The target is a NUDIX hydrolase from Alphaproteobacteria: MTVPSNPAQPAERRQVAALPWRRGPEGIEILLVTSRETRRWVTPKGGRMAGRTDAESAAQEALEEAGIEGVIGETPVGAFRYLKVLKRRAPRWCVVALHALEVRIEHETWREQAERERAWVSREEAVRRVDEPDLKILIAAFEG

The starting binder is a nanobody (VHH): EVQLVESGGGLVQAGGSLRLSCVASGITISNYVIAWYRQPPGNERDWVATIYRRFTDYADSVKGRFTVSRDNAKNTLYLQMNSLEPEDTATYYCWDGLAEIWGQGTLVTVSS

Predicted complex (target, then binder):
Amino acid sequence: MTVPSNPAQPAERRQVAALPWRRGPEGIEILLVTSRETRRWVTPKGGRMAGRTDAESAAQEALEEAGIEGVIGETPVGAFRYLKVLKRRAPRWCVVALHALEVRIEHETWREQAERERAWVSREEAVRRVDEPDLKILIAAFEG
Amino acid sequence: EVQLVESGGGLVQAGGSLRLSCVASGITISNYVIAWYRQPPGNERDWVATIYRRFTDYADSVKGRFTVSRDNAKNTLYLQMNSLEPEDTATYYCWDGLAEIWGQGTLVTVSS
């Protein structure tokens, strides 16, 4: 019996994400948003932006998707893979560089506010809410 | 041990229907990305359908005829195939993105 090869091909799309965090009374808290199409809990993420570093792009995605600003780490805390579901196509592996964002400002209105929910949760709850196995590992290990 | 086991394949005449099942053992079928693929005889493996939480989508060649669904209580993924055509003849596989595993496949033969 022949086992089919991995459906995700090596040609992967690269993205950047922010891991928004703050220190709460019971420890580190993580800000998550819902995705538009699948309504799953995710970190703010998107493609690399022309004219910006990866960290700047991640910070911009956090501003647009979650209405937050703060201090973004230039070196990613790590990277995670996820299977991006696509219309009319097989899912595709994406690799996402994850940059810690210490949140200093939360805006009451922001670009994607009508399309996304935003929630502060414990680190442990963030691990439970996100779907991606690699992202769970990065969040669980995150210490600020 | 983690396994996916497909069943429900067989011989059917064009225009007929079959329902394939993919039963997981050793893990709980999750809301993470799950897909059906098929490999026609002598050809490459083709994507058929994806289900992820409430999102579903299909290859153009099967849209409107095939439906993917999941029954969490039975730990089972389904592929309902209607209006079958000879071009649908293939070994059908399920795939679980969380466990990154394939099933062993179930053969569907559609005769004219």

Residues are numbered sequentially along each chain, without an antibody scheme. Every structure and outcome here is a computed prediction, and none comes from an assay.

The site on the target includes strand residues R40, R81, Y82, L83 and W93, a loop from V85 to P91, T38, the stretch from D131 to P133, and the N-terminal tail. It offers both hydrophobic surface and charged side chains. Each mutant is built on the best design so far, called the reference, and compared with it. Mutations are always in the binder, and the residues they touch belong to the target.

In the binder's CDR2, R53 lies against target R40 and forms a salt bridge with D131, while F55 rests on T38 and V85. How should the R53N, F55I mutant rank in predicted binding? Below the reference. It has no reliable pose, so its contacts cannot be read. Losing a charge pair or an aromatic surface could each be responsible.

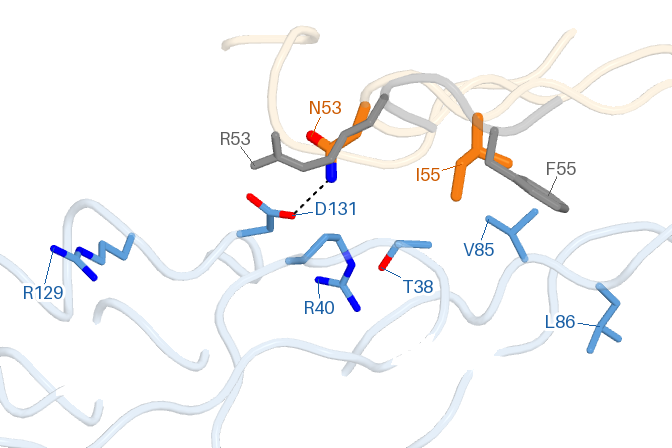
R53N and F55I near target T38, R40, V85 and D131, with old side chains gray, new ones orange and target residues blue. Here and below, any dashes link polar atoms that lie close in one sampled model; the description keeps to bonds found in a majority of the models.

Y52 in CDR2 touches target T38 and V85 and hydrogen bonds to R40 and D131, and W95 in CDR3 leans on L83. Does Y52W with W95L favour binding or disfavour it? The prediction strongly disfavours it, and no dependable pose emerges. Tryptophan lacks tyrosine's hydroxyl, and leucine covers less surface than tryptophan, so both changes may cost something.

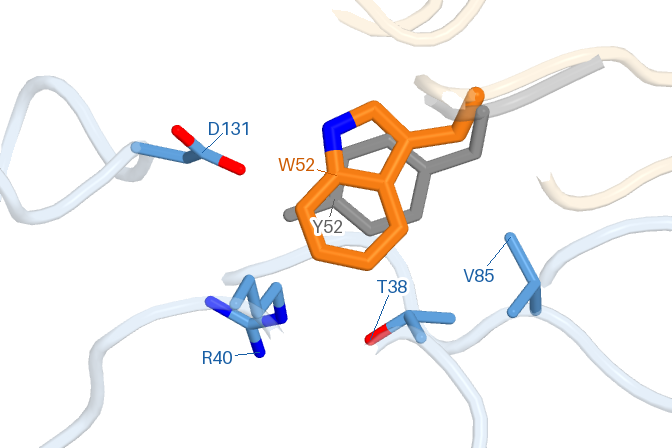
Y52W, overlaid on the reference pose, beside target T38, R40, V85 and D131.

L98 in CDR3 touches only target P133. What affinity change is expected from L98Y together with R53N, at the arginine that pairs with D131? An increase, and this mutant becomes the reference. N53 keeps contact with R40 and exchanges the salt bridge for a hydrogen bond to the T38 backbone. Y98 spreads across Y82, L83, W93, E132 and P133 and hydrogen bonds to the L83 backbone. A ring with a polar tip seems well suited to that patch, though the gain belongs to the pair.

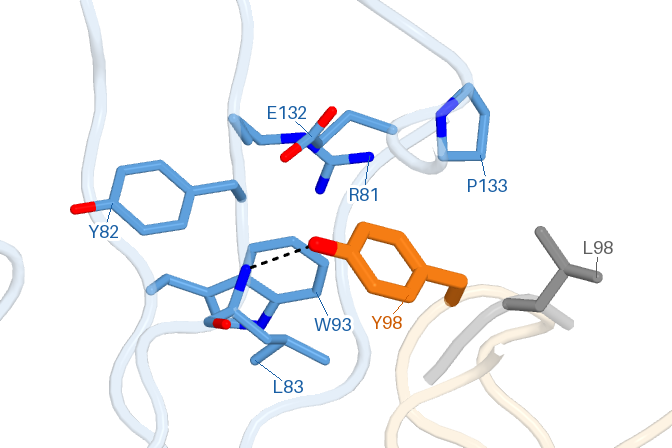
L98Y among target Y82, L83, W93, E132 and P133.

V33 in CDR1 sits against target L83, V85 and P91, and T50 in CDR2 also meets P91. What is the effect of V33W with T50W? Predicted affinity falls sharply, and the binder cannot be placed with confidence. Two tryptophans probably overfill a space that small side chains already span.

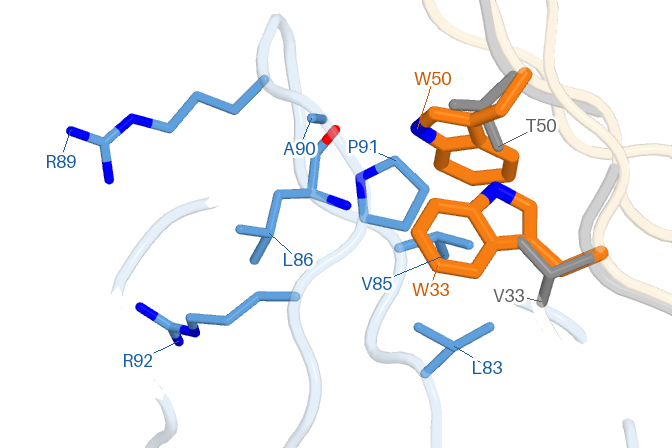
V33W and T50W, overlaid on the reference pose, near target L83, V85 and P91.

N31 in CDR1 only grazes target R40 and D131, while F55 covers T38 and V85. Where should N31L with F55I rank? Below the reference, by prediction. L31 just brushes R40, and I55 keeps only faint contact with T38 and V85. Isoleucine, which branches close to the backbone, may fit this surface poorly.

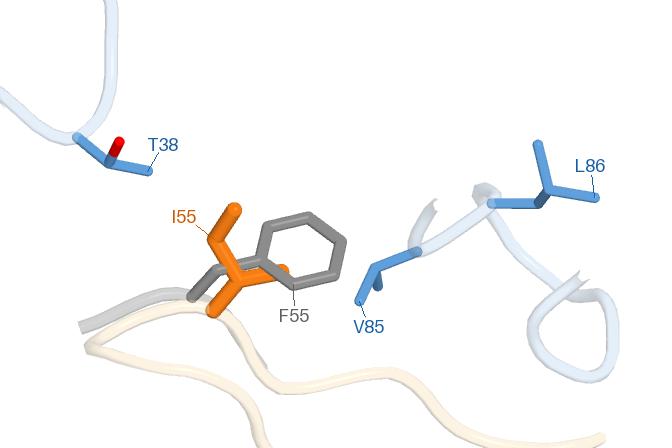
F55I beside target T38, V85 and L86.

In CDR3, G97 lies at the edge of target L83 and W93, and E100 forms a salt bridge with R81. Does G97H with E100F help or hinder binding? It is predicted to hinder it greatly, with no trustworthy pose. Phenylalanine cannot pair with arginine's charge, and histidine may need room that glycine leaves free.

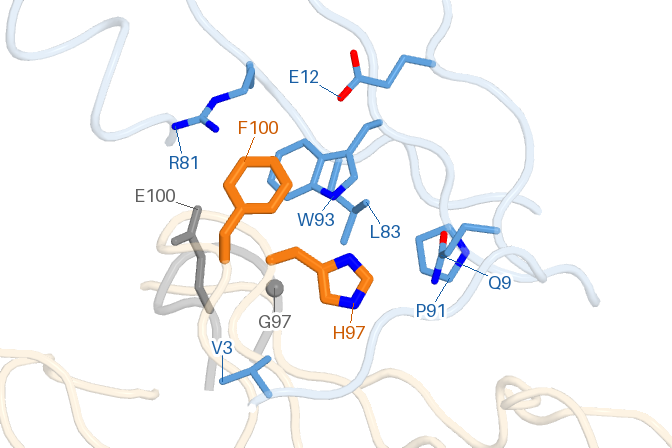
G97H and E100F near target R81, L83 and W93.

F55 lies on target T38 and V85, and Y98 covers the patch between L83 and P133. What affinity change is expected from F55Y with Y98H? A large decrease. Y55 keeps both contacts and adds E37, but H98 retains only P133, and binder D57 loses touch with K87. The smaller ring's lost packing and backbone hydrogen bond are the likeliest explanation.

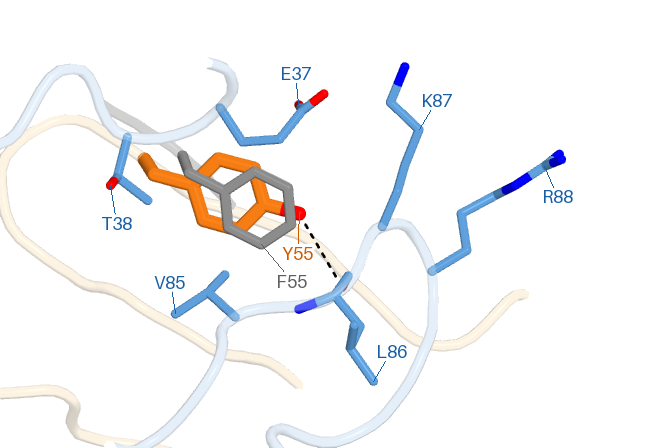
F55Y beside target E37, T38 and V85.

How do Y98K and E100L, replacing the ring on target L83 and W93 and the acid paired with R81, affect affinity? The modelled affinity drops steeply, and the pose is uncertain. Lysine offers no flat face to the hydrophobic patch and leucine no negative charge to R81, which could explain the loss.

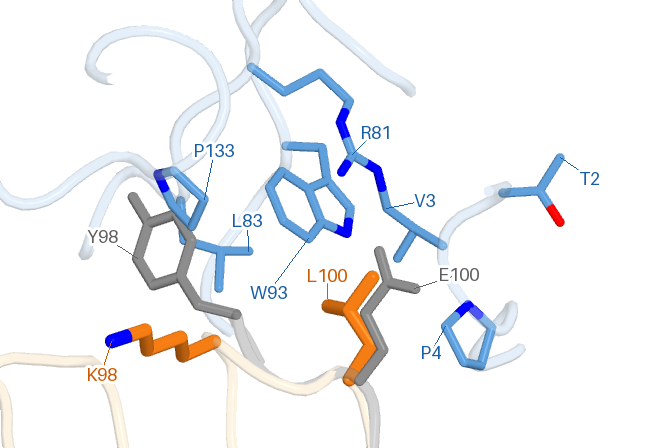
Y98K and E100L, overlaid on the reference pose, near target R81, L83, W93 and P133.

V33 nestles against target L83, V85 and P91, and G97 skims L83 and W93. How should V33Y with G97P rank? Far below the reference in predicted binding, without a reliable pose. Tyrosine may be too bulky at 33, and proline may restrict a loop shape that glycine allows.

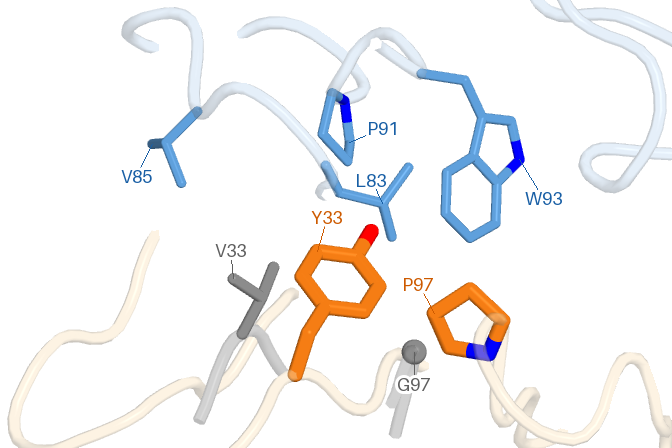
V33Y and G97P near target L83, V85, P91 and W93.

Does V33I, at the same three target residues, favour binding when joined by F55P, over T38 and V85? The prediction disfavours it. The binder shifts: I33 holds L83 and V85 but loses P91, P55 makes no lasting contact, and binder Y52 loses its hydrogen bond to D131. Either the extra carbon or the proline could displace the binder.

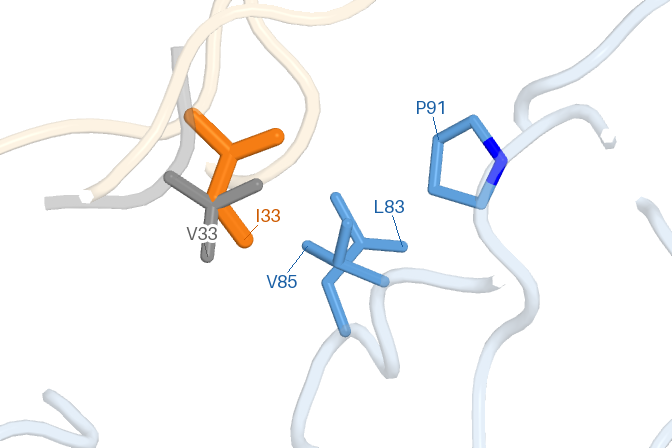
V33I beside target L83, V85 and P91.

Y58 in CDR2 just reaches target R88, and G97 lightly meets L83 and W93. What affinity change is expected from Y58S with G97D? A large decrease, with no credible pose. Aspartate would put a charge beside hydrophobic surface, a plausible cost, although the serine may contribute.

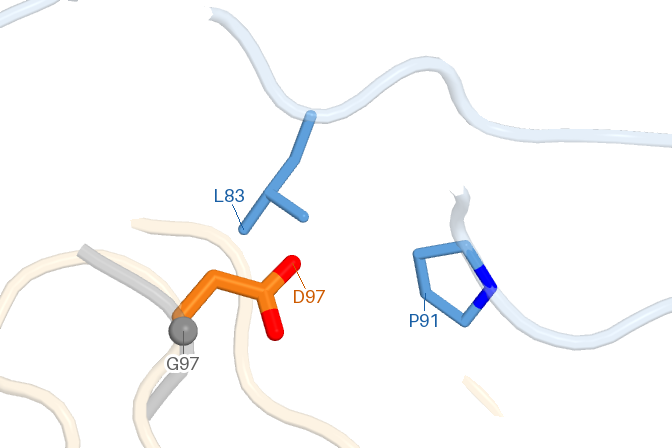
G97D, overlaid on the reference pose, near target L83 and P91.

D57 in CDR2 rests on target K87 and hydrogen bonds to the R88 backbone, while F55 touches T38 and V85. What is the effect of F55L with D57N? Predicted affinity rises, and both mutations carry forward. L55 preserves both contacts, so a ring appears unnecessary there. N57 hydrogen bonds to the L86 backbone instead, perhaps because an amide can donate to a carbonyl as a carboxylate cannot.

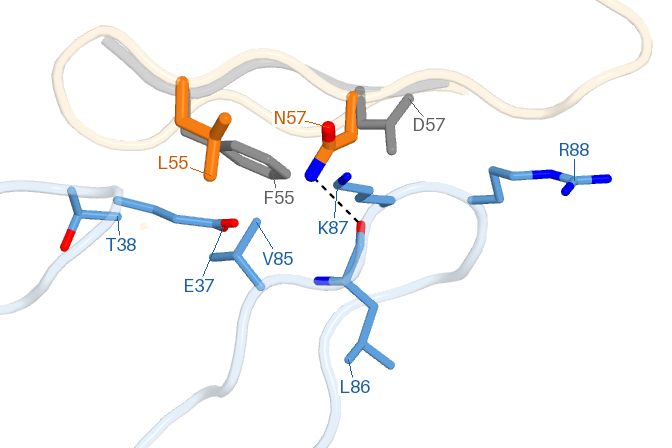
F55L and D57N near target T38, V85, L86, K87 and R88.

N53 bonds to the target's T38 backbone and touches R40, and Y58 grazes R88. Where should N53R with Y58H rank? Below the reference, as modelled. R53 regains the D131 salt bridge and H58 still grazes R88, while binder T50 loses P91. These contacts do not clearly explain the decline.

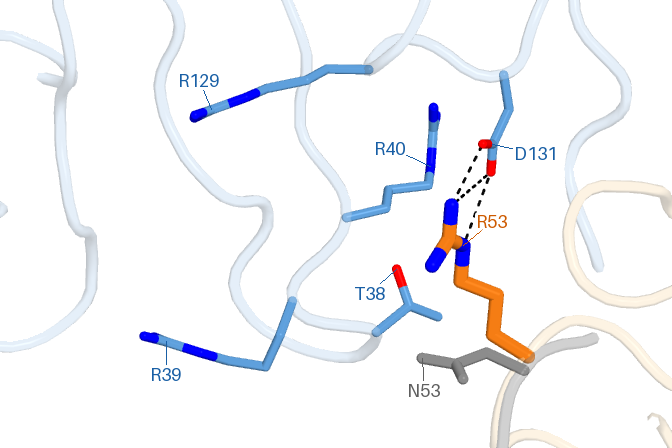
N53R near target T38, R40 and D131.

Y32 in CDR1 has no persistent target contact in this reference, and N53 meets T38 and R40. Does Y32R with N53R favour binding or disfavour it? The prediction favours it, making this the reference. R32 brushes P133, and R53 pairs with D131 while lying against both T38 and R40, although binder Y98 loses E132. N53R has now appeared in both a loss and a gain, so the salt bridge alone cannot account for the result.

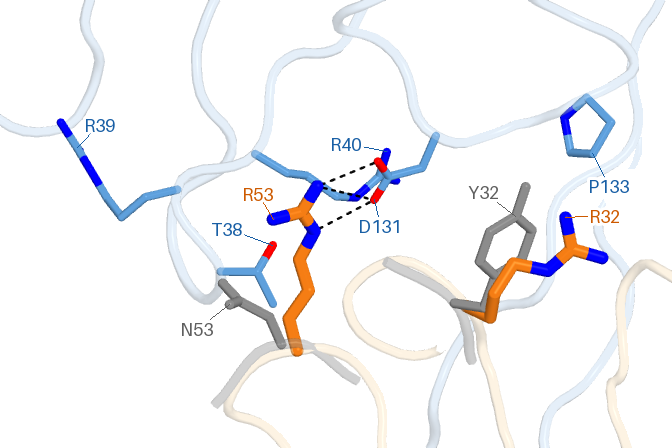
Y32R and N53R near target T38, R40, D131 and P133.

V33 touches target L83, V85 and P91, and T50 now touches V85 and P91. What affinity change is expected from V33I with T50I? A large decrease. I50 keeps its contacts, but I33 holds only L83, and binder Y98 regains E132 while losing its packing on L83. Even modest added bulk seems to unsettle this region.

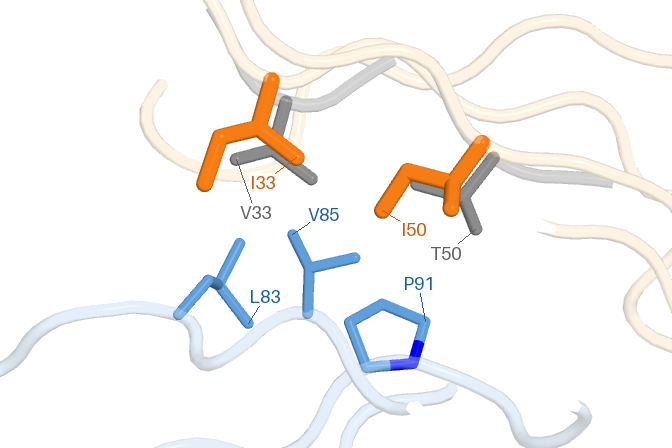
V33I and T50I against target L83, V85 and P91.

L55 now touches just target T38, while Y98 spans Y82, L83, W93 and P133. What is the effect of restoring the starting residues with L55F and Y98L? Computed affinity falls a long way. F55 keeps T38, but L98 reaches only W93 and P133 and cannot supply the hydrogen bond to L83. Binder T50 also loses P91, and R53 loses T38. The missing tyrosine is the more likely cause.

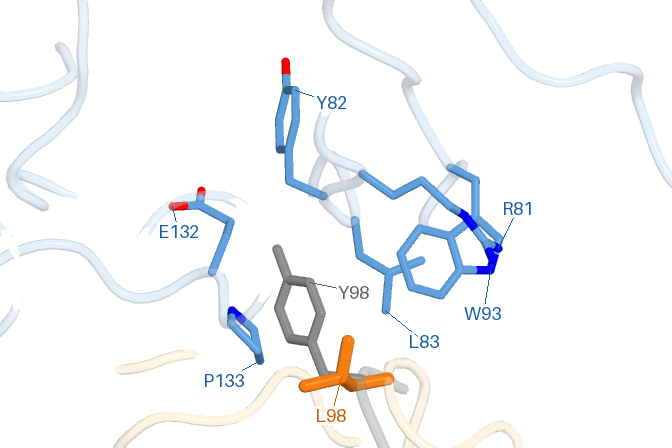
Y98L among target Y82, L83, W93 and P133.

With L55 on target T38 and G97 skimming L83 and W93, how should L55R with G97I rank? Far below the reference in the prediction, and its pose is unresolved. Every mutant replacing G97 has fared this way, suggesting a need for glycine's small size or flexibility, though each carried a second mutation.

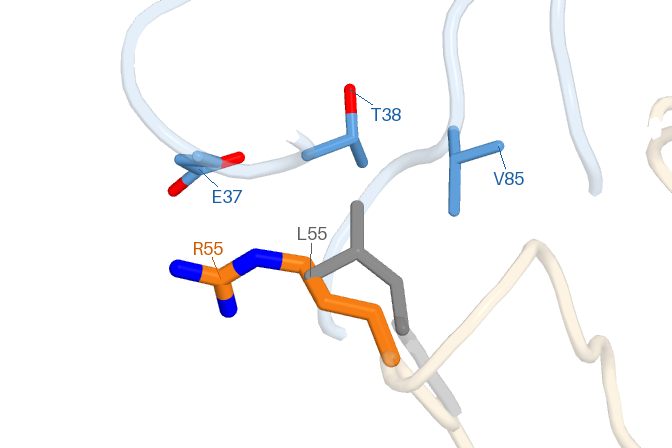
L55R, overlaid on the reference pose, near target E37, T38 and V85.

R32 lightly touches target P133, and Y58 lightly touches R88. Does R32T with Y58H favour binding or disfavour it? The prediction favours it, and both mutations are kept. T32 has no stable contact and H58 merely brushes K87, while binder Y98 recovers E132 and T50 loses P91. The contacts leave the gain unexplained, particularly as Y58H earlier accompanied a loss.

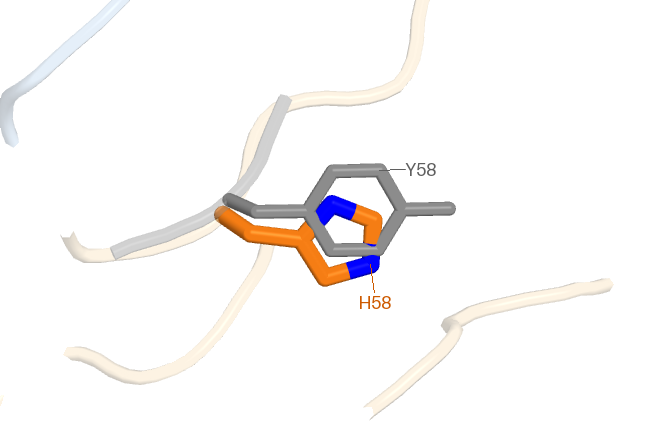
Y58H, with no target residue close enough to be drawn.

This mutant is the best overall. It carries Y32T, F55L, D57N, Y58H and L98Y, has a confidently modelled interface, and is predicted to bind far better than the starting nanobody.

Its sequence is: EVQLVESGGGLVQAGGSLRLSCVASGITISNTVIAWYRQPPGNERDWVATIYRRLTNHADSVKGRFTVSRDNAKNTLYLQMNSLEPEDTATYYCWDGYAEIWGQGTLVTVSS

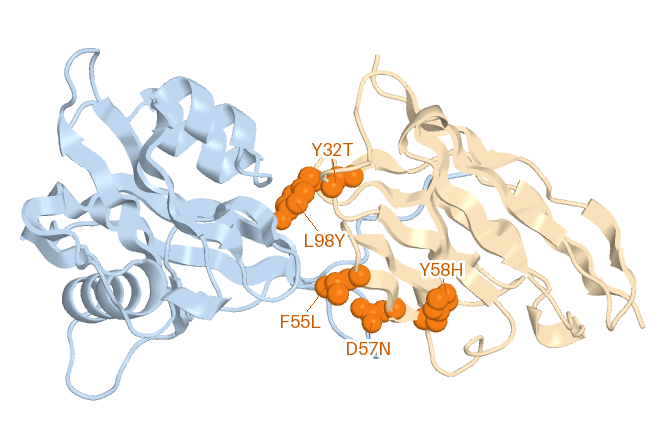
The whole final complex, with the target pale blue, the binder pale orange and side chains that differ from the start as orange spheres.

Since every mutant changes two positions, the lessons for single residues are inferences. In CDR3, the predictions favour tyrosine at binder position 98, covering the target's L83, W93 and P133 patch and bonding to the L83 backbone. They also favour glycine at 97, an acid at 100 facing target R81, and tryptophan at 95 against target L83 and P91. Binder V33 and T50 seem best kept small where they meet the target around V85.

In CDR2, they favour tyrosine at 52 to hydrogen bond with target R40 and D131, leucine at 55 on target T38, and asparagine at 57 for the target's L86 backbone. Position 53 accommodates arginine or asparagine, depending on the accompanying mutations, and positions 32 and 58 make little direct contact. The framework contributes too, though it was never varied: binder W47 lies along target R88 to A90, D60 pairs with target R88, and Y37, R45 and W102 meet the target's N-terminal tail.

The predictions argue against added bulk at binder positions 33 and 50, isoleucine or proline at 55, and replacing the binder's Y52, G97, Y98 or E100.